# Side-chain changes in a nanobody against a bacterial NmrA-like protein

Target, a bacterial NmrA-like domain-containing protein: MPYTIVRSTQFFEFLGGIADSSAIGNVIRISPGLFQPIASDDVAAFVADAALAAPKNGIVEIAGPERGPFNEIVARYLKAAGDPREVVRDPDARYFGGKVDDRSLVPLGDARLGRIGFDEWFRRSREGA

Starting nanobody: QVQLQESGGGLVQPGGSLRLSCAASGFTLRDYIMGWFRQAPGKEREFVAASIQFLGFTNYADSVKGRFTISTDNAKNTVYLQMNSLNSGDTAVYYCAADSLNFGIDLGRQDLAYWGQGTQVTVSS

The two are predicted to dock like this:
Amino acid sequence: MPYTIVRSTQFFEFLGGIADSSAIGNVIRISPGLFQPIASDDVAAFVADAALAAPKNGIVEIAGPERGPFNEIVARYLKAAGDPREVVRDPDARYFGGKVDDRSLVPLGDARLGRIGFDEWFRRSREGA
Amino acid sequence: QVQLQESGGGLVQPGGSLRLSCAASGFTLRDYIMGWFRQAPGKEREFVAASIQFLGFTNYADSVKGRFTISTDNAKNTVYLQMNSLNSGDTAVYYCAADSLNFGIDLGRQDLAYWGQGTQVTVSS
Repeated sequence: MPYTIVRSTQFFEFLGGIADSSAIGNVIRISPGLFQPIASDDVAAFVADAALAAPKNGIVEIAGPERGPFNEIVARYLKAAGDPREVVRDPDARYFGGKVDDRSLVPLGDARLGRIGFDEWFRRSREGA
Repeated sequence: QVQLQESGGGLVQPGGSLRLSCAASGFTLRDYIMGWFRQAPGKEREFVAASIQFLGFTNYADSVKGRFTISTDNAKNTVYLQMNSLNSGDTAVYYCAADSLNFGIDLGRQDLAYWGQGTQVTVSS
């Protein structure tokens, strides 16, 4: 039976929740492993395109256009949002129980990249609030 | 602790309707993919329907399109499967399943992390 699995990286929209779940007081501990968040609008567009295409027996990986250290991306979000909490780089920090390194949270092979980066995503998030 | 509890199964005549419920606890529906699967005796478990509320997305197996509707009630943290125009091929144990969106989407995957106990639907002549 032909099918296609669409697999994405984590959502930009979850950055606030990621920070909150990683907080102990005003300190947020995040691994420096690579992270490549994707906007929900890009995911919706890819899912719509996959629904129109012929089925494949395989995985289509999608990711945001900007790859960087997880701790730095979370810190960038908090600064942009006016959140004063400190992000501490912690190579041993886990993500929902899973170990994080440079291979854990990013595509390891070919991936289709969304168009919406952090700045555009953040701008959109403020307009829709 | 994530928990899923199905209800609403039973015996129904061909052409009839039934609504299944899946009460969820330990998470918010918005941040999860929610799915319905079914397994008839002697057959492999098969996908029925899925919802990703965060994306406004629903998907259905071809065999149930136009007859089944997945929906949610956030106030009750409950997912429904409305089943119309039932036939003998719909007889199965129906399972509610869920997985976190904390790792992105994995749309089309059938090995979700959390499963209910199942509810029997029997369509008999």

The target site comprises a strand (Ile5 to Ser8), helical residues (Glu13, Phe14, Ser40, Val43, Ala44 and Val47) and loop residues including Phe11, Tyr95 and Phe96. The nanobody meets it with positions 54, 55 and 57 of CDR2 and the stretch from 101 to 107 of CDR3, numbered sequentially along the chain.

All structures and outcomes described here are calculated, and none is measured. Each mutant alters the nanobody and is compared with the running best, initially the starting design.

## 1. Phe54 to Asn and Asp106 to Val

Changing Phe54 to Asn and Asp106 to Val is strongly disfavored by the calculation. Phe54 lies against the target's Phe11, Glu13, Phe14 and Ser40, while Asp106 forms a salt bridge with its Arg7. The mutant gives up both a large nonpolar surface and a charge partner, and no reliable complex is predicted. Either loss could be responsible.

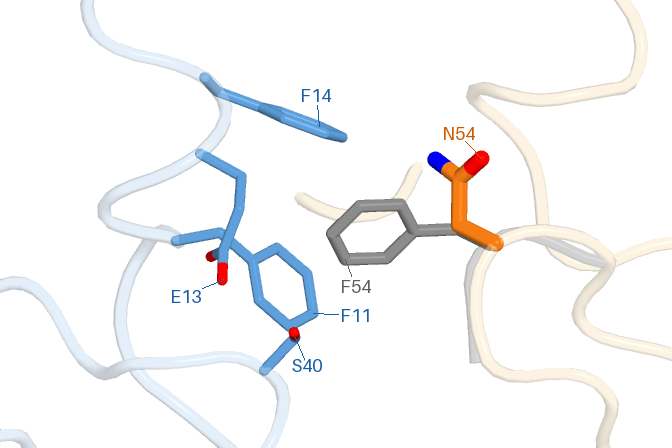
Phe54 to Asn, overlaid on the earlier pose, with the old side chain gray, the new one orange and target Phe11, Glu13, Phe14 and Ser40 blue. Only one of the repeated predictions is pictured each time, with dashes for its possible hydrogen bonds; the text goes by what most predictions agree on, which may be fewer bonds.

## 2. Phe54 to Met and Ile105 to Leu

With Phe54 changed to Met and Ile105 to Leu, predicted affinity rises. Flexible, nonpolar Met54 keeps the ring's contacts. Leu105 retains the backbone hydrogen bonds to target Ser8 and the packing against Val6, Phe11 and Val43, though it no longer packs against Ser8. The nanobody's Leu55 also gains contact with Ala44. A better overall fit is plausible, but neither change can be credited alone. This mutant becomes the running best.

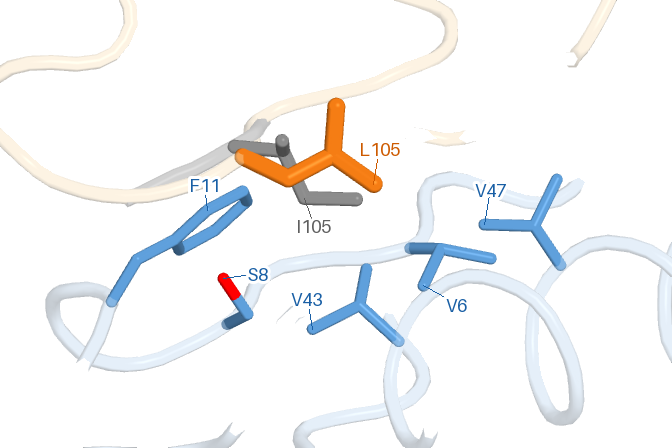
Ile105 to Leu, with target Val6, Ser8, Phe11, Val43 and Val47.

## 3. Leu105 to Gly

Changing Leu105 to Gly makes computed binding drop sharply, and the placement of the nanobody becomes uncertain. Glycine could still offer backbone hydrogen bonds to Ser8, but has no side chain to set against the target's Val6, Phe11 and Val43. That packing probably helps hold CDR3 beside the strand.

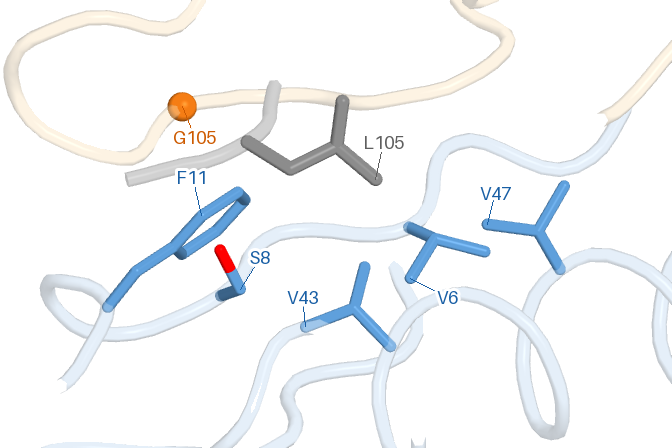
Leu105 to Gly, near target Val6, Ser8, Phe11 and Val43.

## 4. Asn102 to Gly

The mutant with Asn102 changed to Gly underperforms in silico. Its backbone hydrogen bond to target Tyr95 survives, but the contact with Phe96 disappears. The side chain thus seems to contribute by covering part of that aromatic ring, and glycine may also loosen the loop.

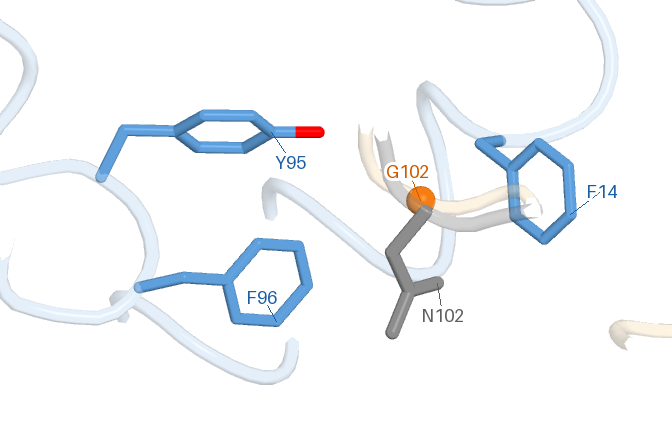
Asn102 to Gly, beside target Phe14, Tyr95 and Phe96.

## 5. Phe57 to Ser and Asp106 to Gly

Together, Phe57 to Ser and Asp106 to Gly are computed to be highly unfavorable. The first removes the ring resting on target Val47, and the second removes the carboxylate paired with Arg7. No dependable binding arrangement emerges, and the share of each change is unresolved.

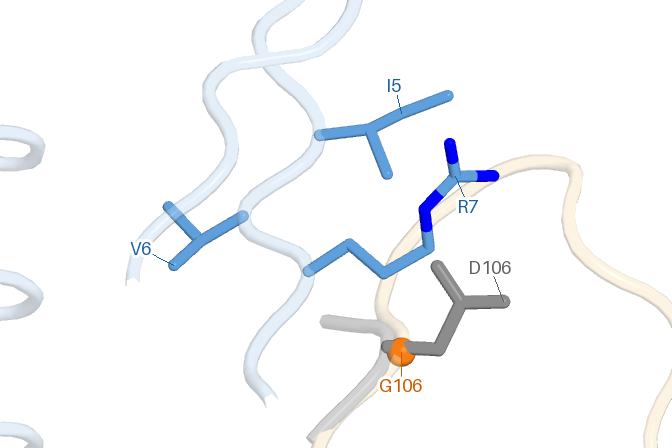
Asp106 to Gly, alongside target Ile5, Val6 and Arg7.

## 6. Leu107 to Lys

When Leu107 changes to Lys, predicted affinity falls steeply. Leu107 hydrogen-bonds to target Val6, backbone to backbone, and lays its side chain against Val47. Lysine would bring a charge and a longer, unbranched chain to this nonpolar spot, which may explain why the mutant cannot be placed with confidence.

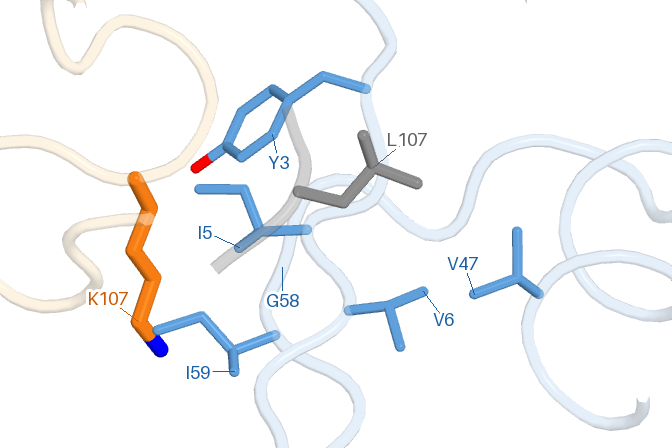
Leu107 to Lys, overlaid on the earlier pose near target Ile5, Val6 and Val47.

## 7. Leu105 to Ser

Leu105 to Ser is heavily disfavored by the calculation, which finds no convincing complex. Serine is small and polar, so it probably cannot replace leucine among the target's Val6, Phe11 and Val43. As with glycine, a backbone able to hydrogen-bond appears insufficient.

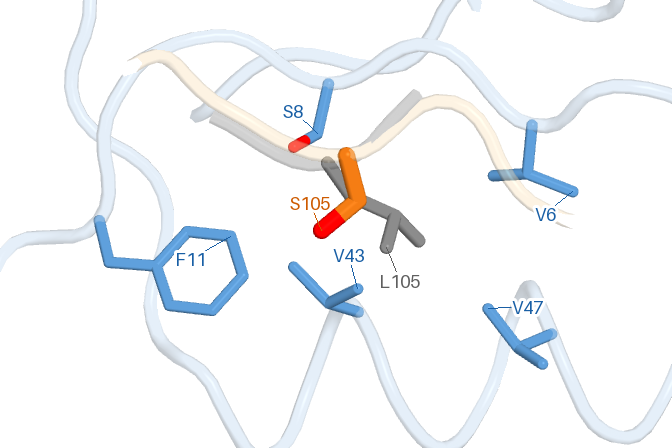
Leu105 to Ser, with target Val6, Ser8, Phe11 and Val43.

## 8. Met54 to Thr and Leu105 to Gln

Combining Met54 to Thr with Leu105 to Gln sends computed binding far down and leaves the interface undefined. Threonine has less reach than methionine toward target Phe11 and Phe14. Glutamine is close to leucine in size but would put a polar amide among Val6, Phe11 and Val43. Either mismatch, or both, could account for the result.

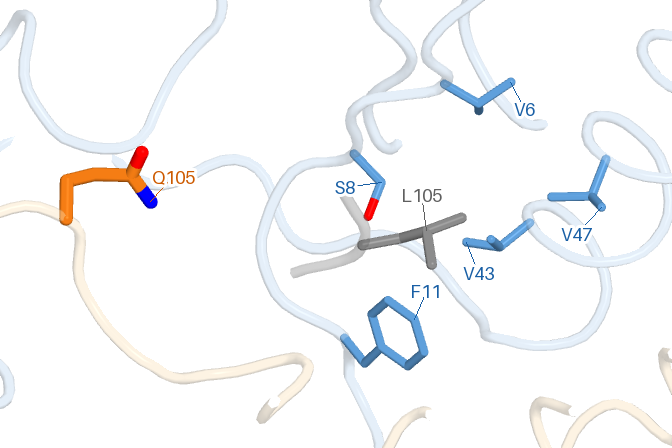
Leu105 to Gln, overlaid on the earlier pose near target Val6, Ser8, Phe11 and Val43.

## 9. Leu55 to Ile

Changing Leu55 to Ile is favored by the calculation. Ile55 keeps leucine's contacts with target Phe11, Ser40, Val43 and Ala44 and adds Val47. The two side chains are isomers, so the gain likely comes from shape, with branching nearer the backbone suiting this helix face. Although the nanobody's Leu105 loses its contact with Val6, the mutant becomes the running best.

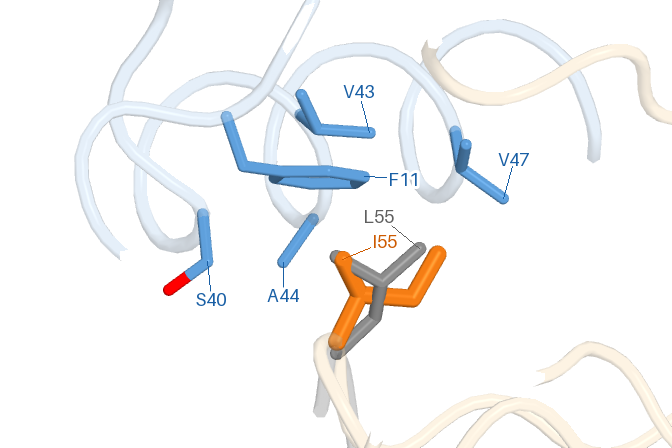
Leu55 to Ile, against target Phe11, Ser40, Val43, Ala44 and Val47.

## 10. Ile55 to Leu and Gly104 to Ser

The mutant carrying Ile55 to Leu and Gly104 to Ser underperforms by a wide margin in silico, with no trustworthy complex. Restoring Leu55 recreates mutant 2 except for Ser104, so the serine is the likely source of most of the loss. Gly104 only grazes target Ser8, Thr9, Gln10 and Phe11, and these contacts explain little. There may be no room for a side chain, or the loop may need a backbone shape that glycine adopts easily.

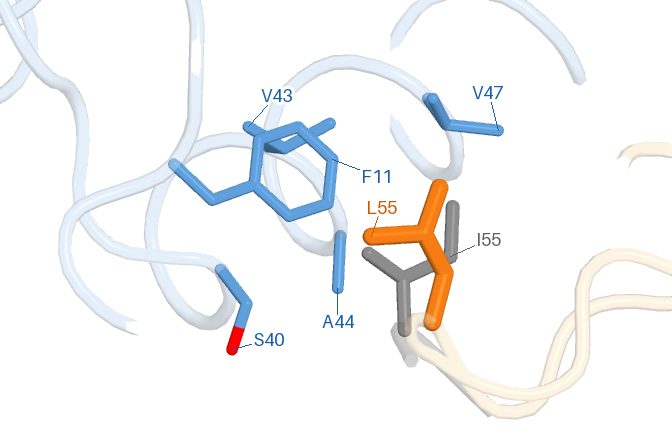
Ile55 to Leu, with target Phe11, Ser40, Val43, Ala44 and Val47.

## 11. Phe57 to Glu

Changing Phe57 to Glu is computed to be very unfavorable, and the nanobody finds no clear position on the target. Phe57 covers target Val47, whereas glutamate would bring a strongly hydrated charge to that hydrocarbon surface. The result suggests that this modest-looking contact needs a nonpolar partner.

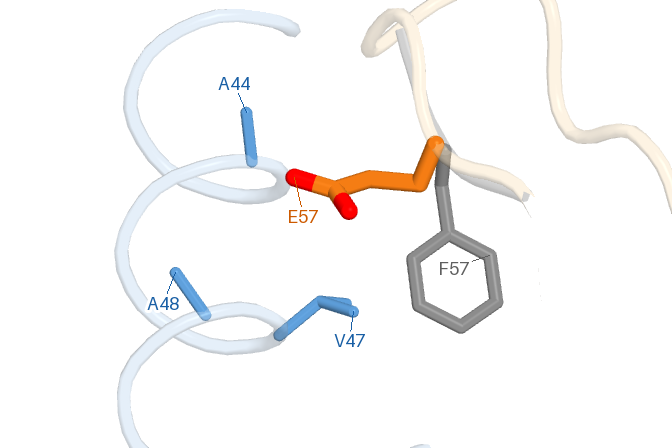
Phe57 to Glu, overlaid on the earlier pose beside target Ala44, Val47 and Ala48.

## 12. Asp106 to Ser

With Asp106 changed to Ser, computed binding goes down. The salt bridge to target Arg7 is lost, and Ser106 merely brushes Ile5, Val6 and Arg7. A complex is still predicted, so the charge pair appears helpful without being indispensable. Its loss alone probably does not explain the larger drops in mutants 1 and 5.

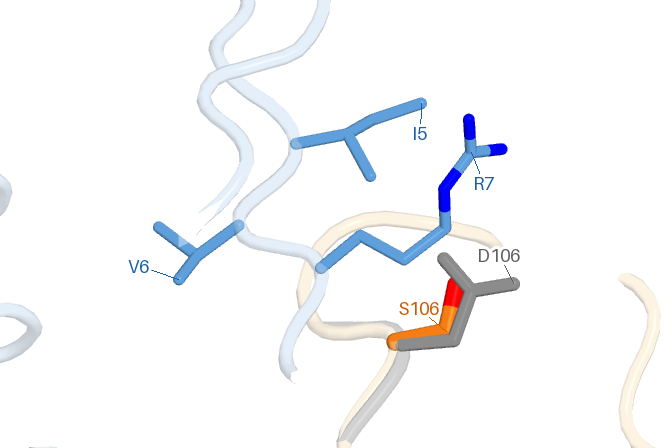
Asp106 to Ser, next to target Ile5, Val6 and Arg7.

## 13. Ile55 to Val and Leu107 to Trp

Changing Ile55 to Val and Leu107 to Trp produces a large fall in predicted affinity and no credible complex. Valine shortens the side chain lying along the target helix from Ser40 to Val47. Tryptophan adds considerable bulk where Leu107 meets Val6 and Val47. Lost packing and crowding are both possible, and this mutant cannot distinguish them.

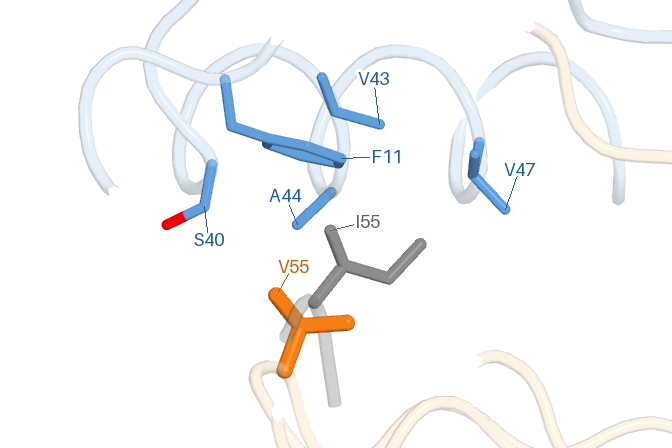
Ile55 to Val, overlaid on the earlier pose with target Phe11, Ser40, Val43, Ala44 and Val47.

## 14. Leu107 to Tyr

The change of Leu107 to Tyr is strongly disfavored by the calculation, again without a well-defined interface. A rigid ring bearing a hydroxyl may fit poorly against target Val47 and disturb the backbone pairing with Val6. Taken with the lysine and tryptophan mutants, this suggests that the position prefers a compact aliphatic side chain.

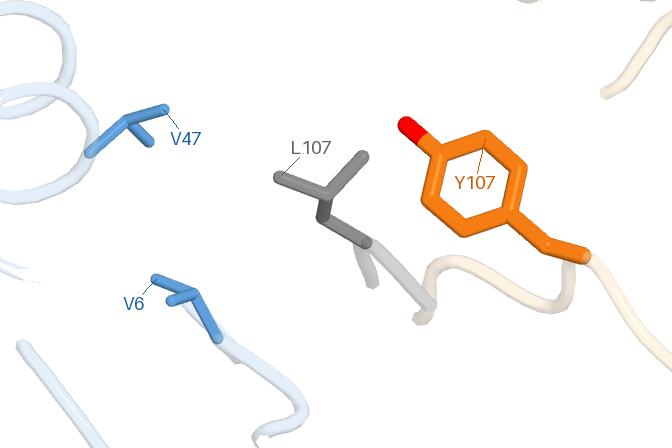
Leu107 to Tyr, overlaid on the earlier pose near target Val6 and Val47.

## 15. Asn102 to Ile

The mutant with Asn102 changed to Ile outperforms the running best in silico and replaces it. Ile102 preserves the backbone hydrogen bond to target Tyr95 and the contact with Phe96, and it also reaches Phe14. Glycine, asparagine and isoleucine touch progressively more of these phenylalanines and rank in the same order, suggesting that nonpolar coverage matters here.

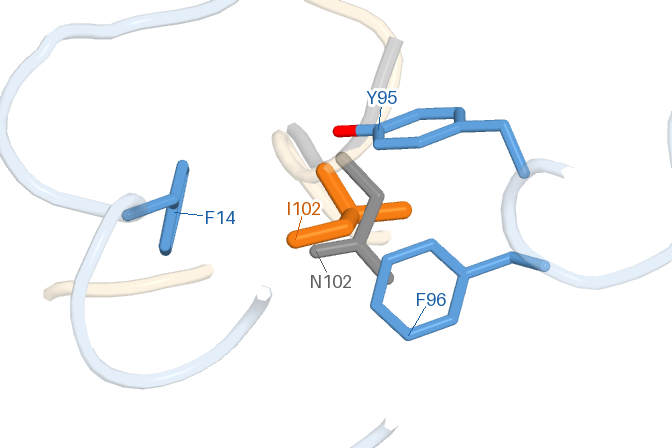
Asn102 to Ile, with target Phe14, Tyr95 and Phe96.

## 16. Leu105 to Asp

Changing the nanobody's Leu105 to Asp lowers computed binding greatly, and no reliable complex remains. In the running best, this leucine hydrogen-bonds to target Ser8 through its backbone and rests against Phe11. Aspartate branches similarly, but shielding its charge from water beside that ring would probably be costly.

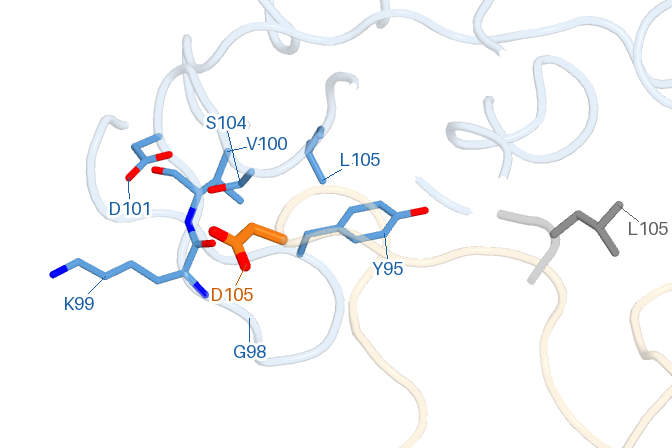
Nanobody Leu105 to Asp, overlaid on the earlier pose, with target Tyr95, Gly98, Lys99, Val100, Asp101, Ser104 and Leu105.

## The final design and what the target wants

The best design overall is mutant 15, which carries Phe54 to Met, Leu55 to Ile, Asn102 to Ile and Ile105 to Leu. It far outperforms the starting nanobody in silico, and its interface is predicted with confidence.

Final nanobody: QVQLQESGGGLVQPGGSLRLSCAASGFTLRDYIMGWFRQAPGKEREFVAASIQMIGFTNYADSVKGRFTISTDNAKNTVYLQMNSLNSGDTAVYYCAADSLIFGLDLGRQDLAYWGQGTQVTVSS

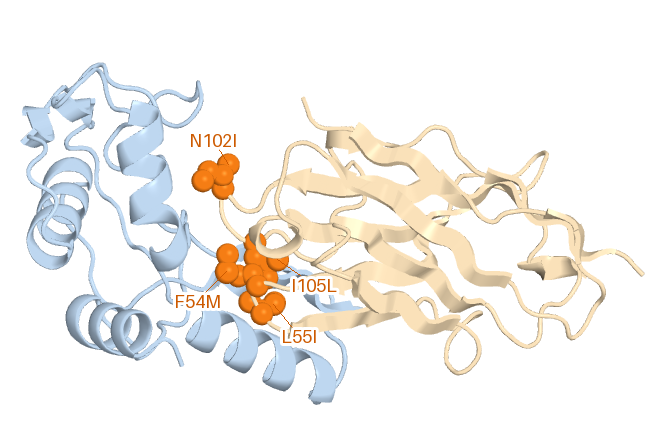
The final complex, with the target pale blue, the nanobody pale orange and side chains that differ from the start as orange spheres.

The predictions favor a largely nonpolar interface organized around backbone hydrogen bonds from nanobody positions 102, 105 and 107 to target Tyr95, Ser8 and Val6, respectively. In CDR3, they favor leucine at 105 against Phe11, leucine at 107 against Val47, and isoleucine at 102 against Phe14 and Phe96. Position 104 appears to need glycine, and aspartate at 106 supplies a useful charge opposite Arg7. The nanobody's Asp31, Leu101 and Phe103 also touch the target's aromatic residues, but remain untested.

In CDR2, the calculations favor isoleucine at 55 along the helix and phenylalanine at 57 over Val47. Methionine at 54 covers Phe11 and Phe14, although its benefit is seen only together with Leu105.

The predictions argue against glycine at 102, small or polar residues at 105, charge at 57, 105 or 107, and bulky rings at 107. The changes they reward keep the backbone hydrogen bonds and the salt bridge while refining the fit of medium-sized hydrophobic side chains.